Engineer: The target is a YopX protein domain-containing protein from Aliiroseovarius, possibly just one domain of it. Its site is made of strands and loops, mixing acidic side chains with hydrophobic patches.

The target sequence is: MQVSLSKIINSSTFECSLGSFSAQLIGAKSYNVGDFFELDTTEVFERDLNLFQSVDEPGIIWDGERNWLTGILENILDRDTAILRIHDSQLLFEYSGSLVGFKDLPVSLMAMRLQLFPIEY

The starting design, a 74-residue minibinder, is: SKLEKAEKNLKIKLNNFVHFLEYYDYDPDSYTYYIEDGEVYITLPKNEDASEEFEDEAKRFIKRIVLSYEYLLQ

Analyst: The binder meets the site with its first and second helices. Every structure and binding outcome here is computed from a model rather than measured.

Engineer: The starting design is our baseline. What does tryptophan in place of His19, in the first helix, do?

Analyst: It is predicted to impair binding. His19 rests against the target's Gly27 and Pro118. The larger indole may not fit there, but this candidate has no reliable modelled placement, so its contacts are unknown.

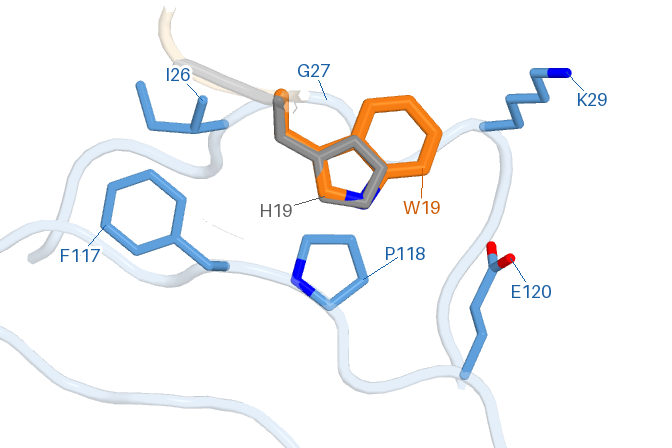
Tryptophan in place of His19 near target Gly27, Phe117 and Pro118, with the old side chain gray, the new one orange and target residues blue. These views use one predicted model apiece and draw its polar contacts as dashes; the discussion ignores those that don't recur across predictions.

Engineer: And tyrosine in place of Arg64, in the second helix?

Analyst: That mutation is predicted to diminish binding. Arg64 forms a salt bridge with target Asp40 and lies against Leu92. The new complex is uncertain, but a neutral ring cannot replace that charge pairing, which may explain the loss.

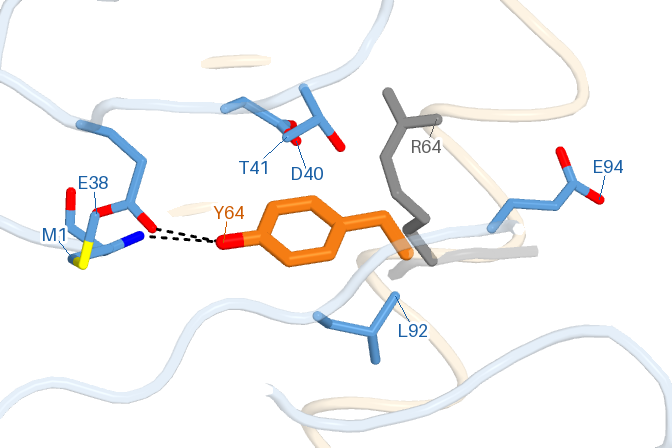
Tyrosine in place of Arg64, near target Asp40, Leu92 and Glu94.

Engineer: What about asparagine in place of Lys13 with valine in place of Phe20, both in the first helix?

Analyst: Together they are predicted to impair binding. Lys13 pairs with target Glu38, while Phe20 only grazes target Ile26 and Phe117. Losing either the charge or the ring could matter, and the candidate yields no dependable arrangement to inspect.

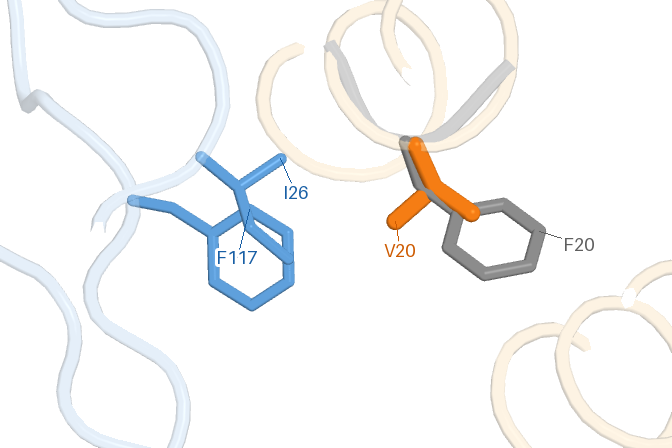
Valine in place of Phe20, near target Ile26 and Phe117.

Engineer: How does arginine in place of Tyr71, late in the second helix, fare?

Analyst: It is predicted to diminish binding. Tyr71 hydrogen-bonds to target Asn75 and Gln90 and nestles against Leu77 and Ile83. Where arginine would sit is unclear, but a flexible, charged chain probably suits this partly hydrophobic patch less well.

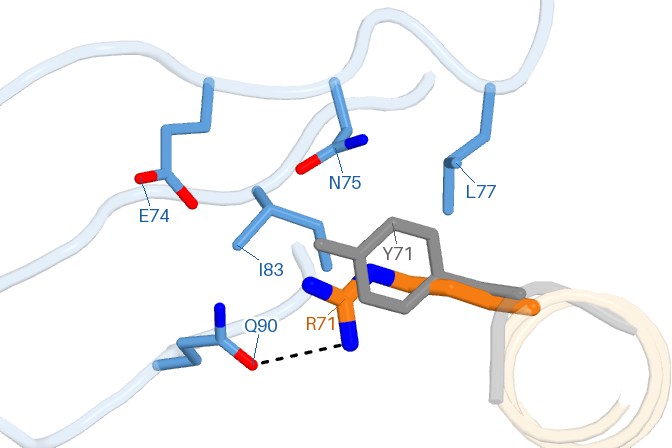
Arginine in place of Tyr71, near target Asn75, Leu77, Ile83 and Gln90.

Engineer: Back in the first helix, what about serine in place of Asn16?

Analyst: This is predicted to boost binding greatly, and the candidate becomes the baseline. Asn16 touches target Glu38 and Phe117, whereas serine touches only Phe117. The contacts alone don't explain the gain; perhaps a smaller side chain lets the helix settle more comfortably.

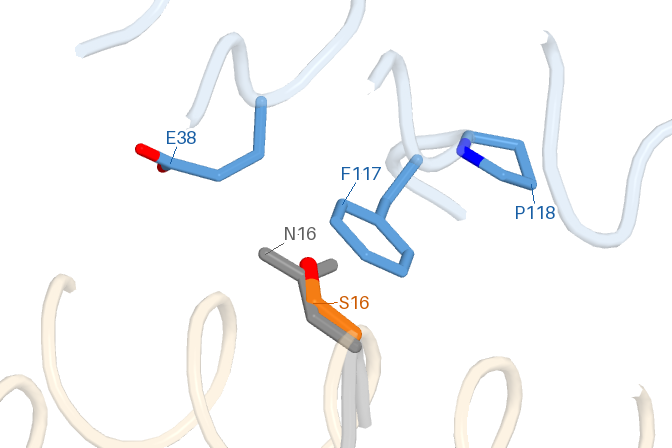
Serine in place of Asn16, near target Glu38, Phe117 and Pro118.

Engineer: With Ser16 carried forward, what does tyrosine in place of His19 do?

Analyst: Predicted binding is about the same, so the baseline stays. Tyrosine keeps histidine's contacts with target Gly27 and Pro118, reaches Phe117 and hydrogen-bonds to Glu120. Added contacts need not help, possibly because an exposed hydrogen bond merely replaces one with water.

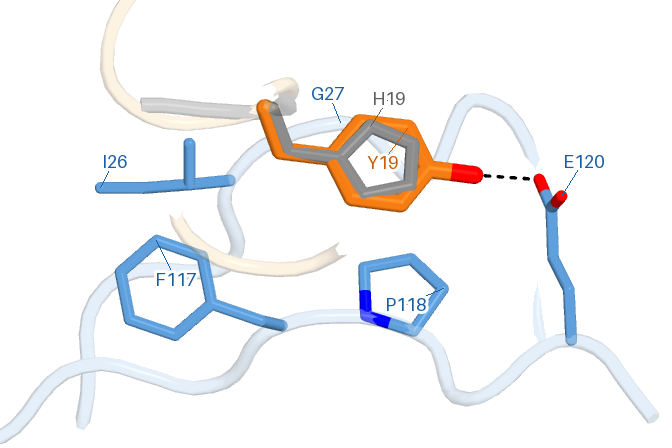
Tyrosine in place of His19, near target Gly27, Phe117, Pro118 and Glu120.

Engineer: What about histidine in place of Tyr23, in the first helix, with lysine in place of Glu36, in the first strand?

Analyst: The pair is predicted to improve binding, and both mutations join the baseline. Like tyrosine, His23 offers a polar ring that hydrogen-bonds to target Gln24 and leans on Ile26. Binder position 36 has no lasting target contact either way. Lysine might complement the acidic site from a distance, but the contacts show no cause, and neither mutation can be credited alone.

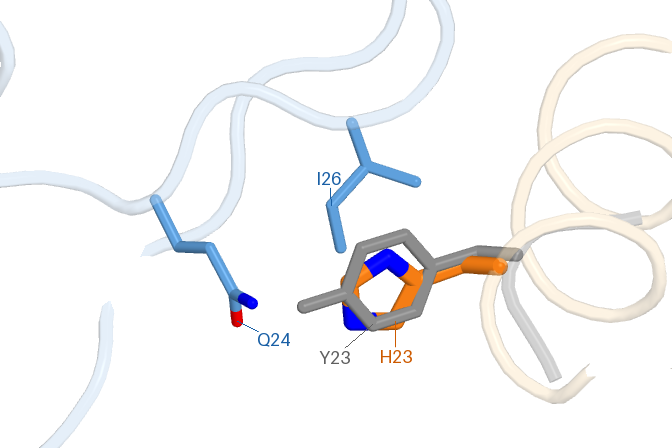
Histidine in place of Tyr23, near target Gln24 and Ile26.

Engineer: And threonine in place of Ser51, in a loop?

Analyst: It is predicted to leave binding essentially unchanged and is not kept. Neither small hydroxyl side chain steadily engages the target. Elsewhere, binder Tyr71 gains a hydrogen bond to target Glu74, while binder Phe20 loses touch with target Phe117.

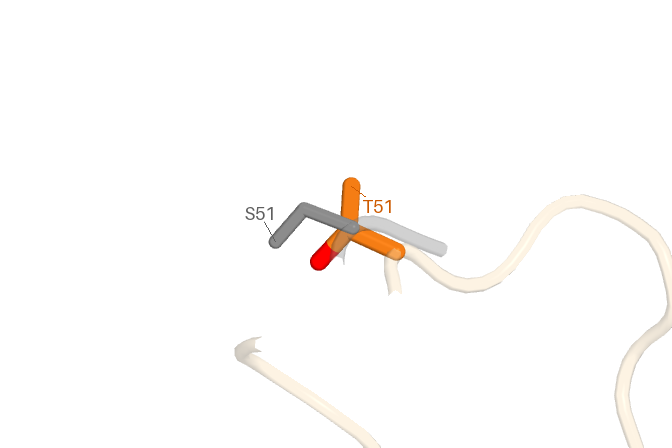
Threonine in place of Ser51, with no target residue close enough to draw.

Engineer: Suppose the first helix takes glutamate in place of Lys5 and tyrosine in place of His19.

Analyst: Predicted binding holds level, and neither is retained. Position 5 makes no persistent target contact with either charge. In this baseline, His19 touches target Ile26, Gly27, Phe117 and Pro118. Tyrosine trades the Ile26 and Phe117 contacts for a hydrogen bond to Glu120, plausibly an even exchange.

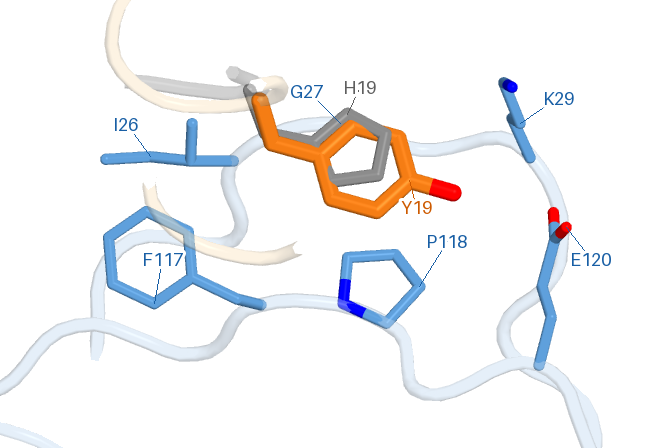
Tyrosine in place of His19, near target Ile26, Gly27, Pro118 and Glu120.

Engineer: In the second helix, what about lysine in place of Glu53 with threonine in place of Arg64?

Analyst: That candidate is predicted to impair binding severely. In the baseline, Glu53 pairs with target Arg113, and Arg64 bridges to target Asp40 and Glu94. No trustworthy complex emerges, but lysine would bring like charges together, and threonine is short and neutral. Either or both could be responsible.

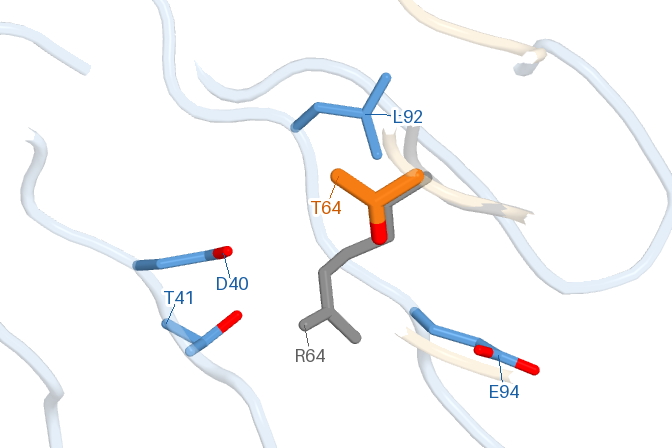
Threonine in place of Arg64, near target Asp40, Leu92 and Glu94.

Engineer: How about alanine in place of Val40, in the second strand, with glutamate in place of Asp56, in the second helix?

Analyst: They are predicted to make little difference to binding, so the baseline stands. Binder position 40 has no steady partner on the target before or after. Asp56 sits near the like charge of target Glu43, which the longer glutamate avoids. Meanwhile, binder Glu57 gains a hydrogen bond to target Gln115, and binder Arg64 loses its salt bridge to target Glu94. These shifts may cancel.

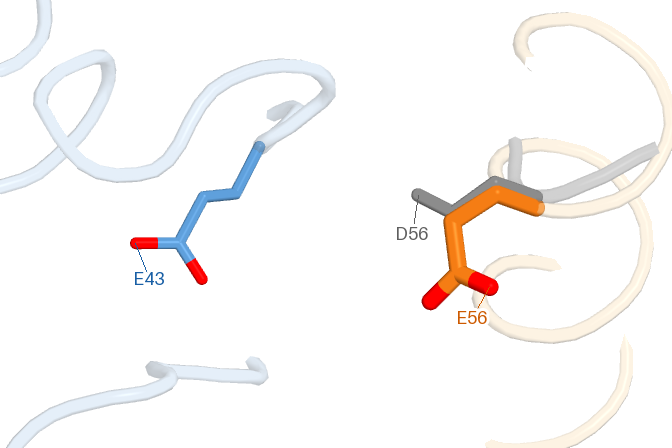
Glutamate in place of Asp56, near target Glu43.

Engineer: What does tyrosine in place of His19 do alone on this baseline?

Analyst: Binding is again predicted to stay much the same, and histidine remains. Tyrosine holds target Gly27 and Pro118 and bonds to Glu120, giving up Ile26 and Phe117. Binder Asn15 also loses its hydrogen bond to the backbone of target Pro118, so the new bond may only offset the losses.

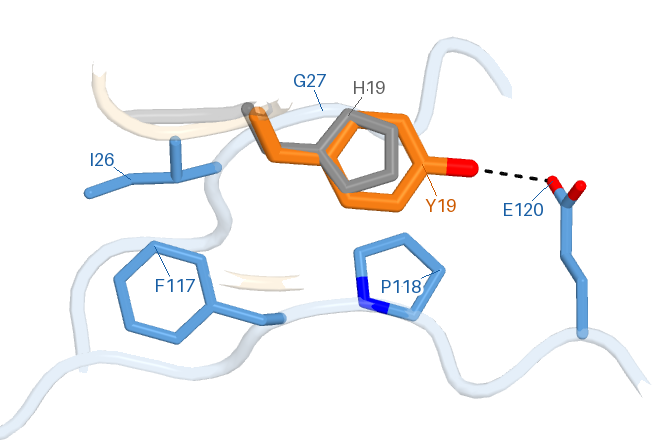
Tyrosine in place of His19, near target Gly27, Phe117, Pro118 and Glu120.

Engineer: And leucine in place of Tyr71?

Analyst: Leucine is predicted to diminish binding sharply. It still touches target Ile83, but loses tyrosine's packing against Asn75 and Leu77 and its hydrogen bonds to Asn75 and Gln90. Binder Leu67 now reaches target Leu77, while binder His23 loses its bond to target Gln24. Taken with the arginine result, this suggests the patch prefers a ring with a polar tip.

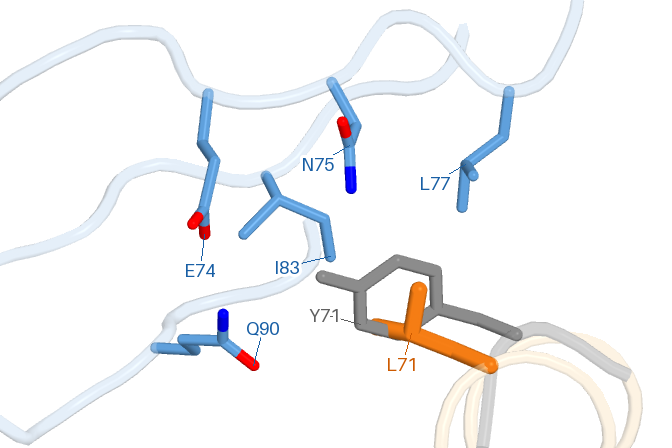
Leucine in place of Tyr71, near target Asn75, Leu77, Ile83 and Gln90.

Engineer: What happens with tyrosine in place of Glu57, in the second helix?

Analyst: Predicted binding hardly moves, so glutamate stays. A salt bridge with target Arg113 gives way to packing against target Val44, and binder Ile12 loses contact with target Glu38. The new hydrophobic contact may compensate for the missing charge pair.

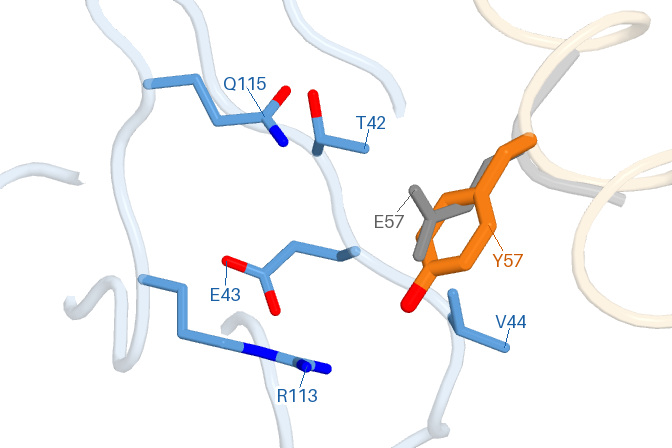
Tyrosine in place of Glu57, near target Val44 and Arg113.

Engineer: What about tyrosine in place of Phe20?

Analyst: The mutation is predicted to be roughly neutral for binding and is not adopted. Either ring lies against target Phe117, and the added hydroxyl finds no target partner. Binder Asn15 loses its bond to the backbone of target Pro118, apparently at little cost.

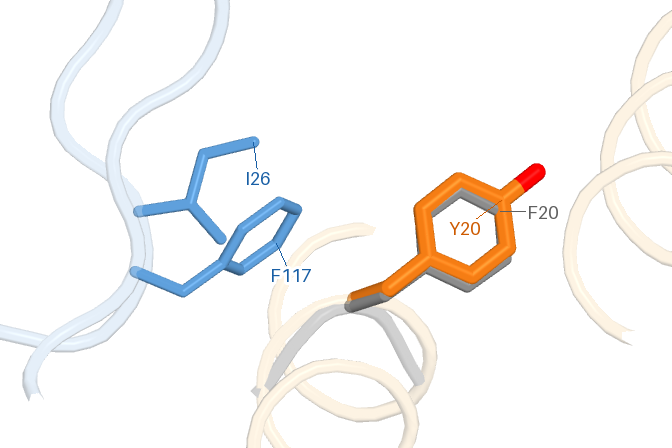
Tyrosine in place of Phe20, near target Ile26 and Phe117.

Engineer: Consider glutamine in place of Ile12, in the first helix, with arginine in place of Lys63, in the second.

Analyst: This combination is predicted to impair binding greatly. Ile12 touches target Glu38 and Ile119, but polar glutamine keeps only Ile119. Lys63 lies against target Asp78 and forms salt bridges with it and Asp80, whereas arginine retains just the Asp78 bridge. Binder Phe20 also leaves target Phe117. Poorer hydrophobic packing, altered charge geometry or both may be at work.

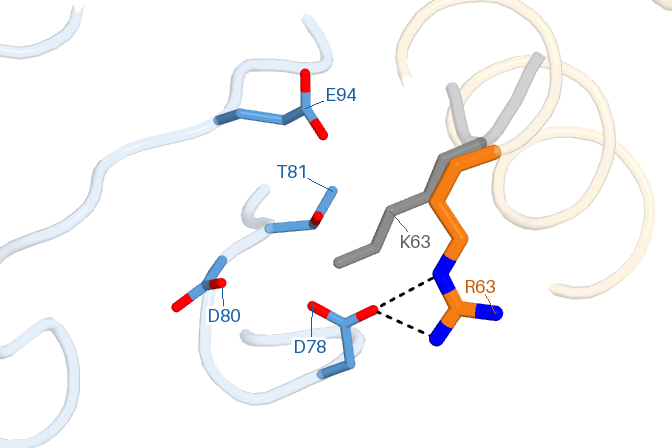
Arginine in place of Lys63, near target Asp78 and Asp80.

Engineer: How does histidine in place of Arg64 fare?

Analyst: It is predicted to diminish binding steeply. Histidine still touches target Leu92 and hydrogen-bonds to Glu94, but the salt bridges to Asp40 and Glu94 disappear. Elsewhere, binder Tyr71 gains a bond to target Glu74, and binder Phe20 parts from target Phe117. Like tyrosine and threonine, histidine lacks arginine's far-reaching positive charge, the likely common problem.

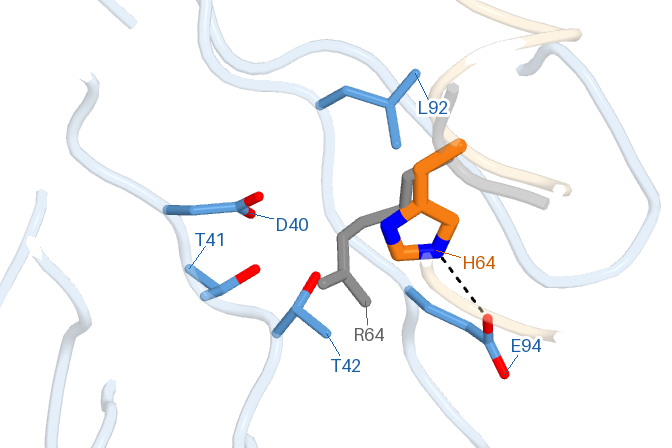
Histidine in place of Arg64, near target Asp40, Leu92 and Glu94.

Engineer: And leucine in place of His19?

Analyst: No appreciable change in binding is predicted, so the baseline holds. Leucine covers target Gly27, Phe117 and Pro118 but not Ile26, and binder Asn15 loses its bond to the target's Pro118 backbone. Moderate bulk seems sufficient here, even without a ring.

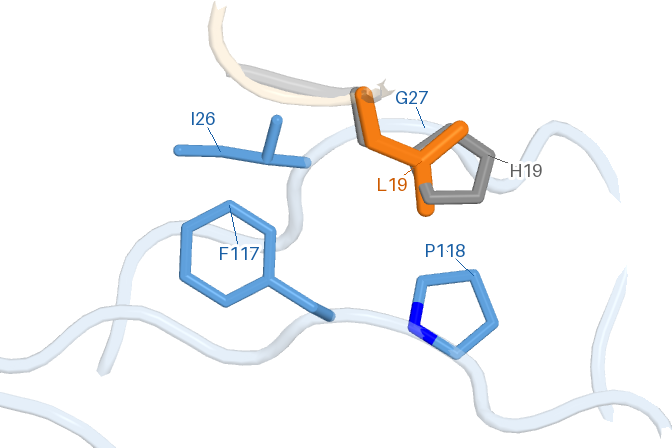
Leucine in place of His19, near target Ile26, Gly27, Phe117 and Pro118.

Engineer: Which design comes out best overall?

Analyst: The one with serine in place of Asn16, histidine in place of Tyr23 and lysine in place of Glu36. Together these are predicted to improve binding greatly over the start, with a confidently modelled interface.

Its sequence is: SKLEKAEKNLKIKLNSFVHFLEHYDYDPDSYTYYIKDGEVYITLPKNEDASEEFEDEAKRFIKRIVLSYEYLLQ

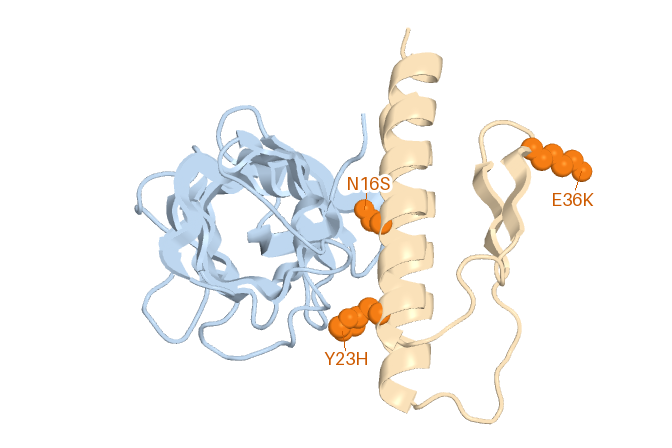
The whole final complex, with the target pale blue, the binder pale orange and the changed side chains Ser16, His23 and Lys36 as orange spheres.

Engineer: So what does this target want from a binder?

Analyst: On the binder's second helix, the predictions most clearly favor Arg64, reaching target Asp40 and Glu94, and Tyr71, combining packing with hydrogen bonds to target Asn75 and Gln90. Binder Arg60 and Lys63 also meet acidic residues, and Glu53 pairs with target Arg113, though no candidate isolates their contributions.

On the first helix, they favor a small serine at position 16, against target Phe117. Binder His23 is favored together with the strand's Lys36. Position 19 accepts histidine, tyrosine or leucine, and position 20 phenylalanine or tyrosine.

They argue against tryptophan at 19, removing the positive charge at 64, and arginine or leucine at 71. The paired mutations at 13 and 20, and at 12 and 63, are also predicted to impair binding, so those side chains are best changed cautiously.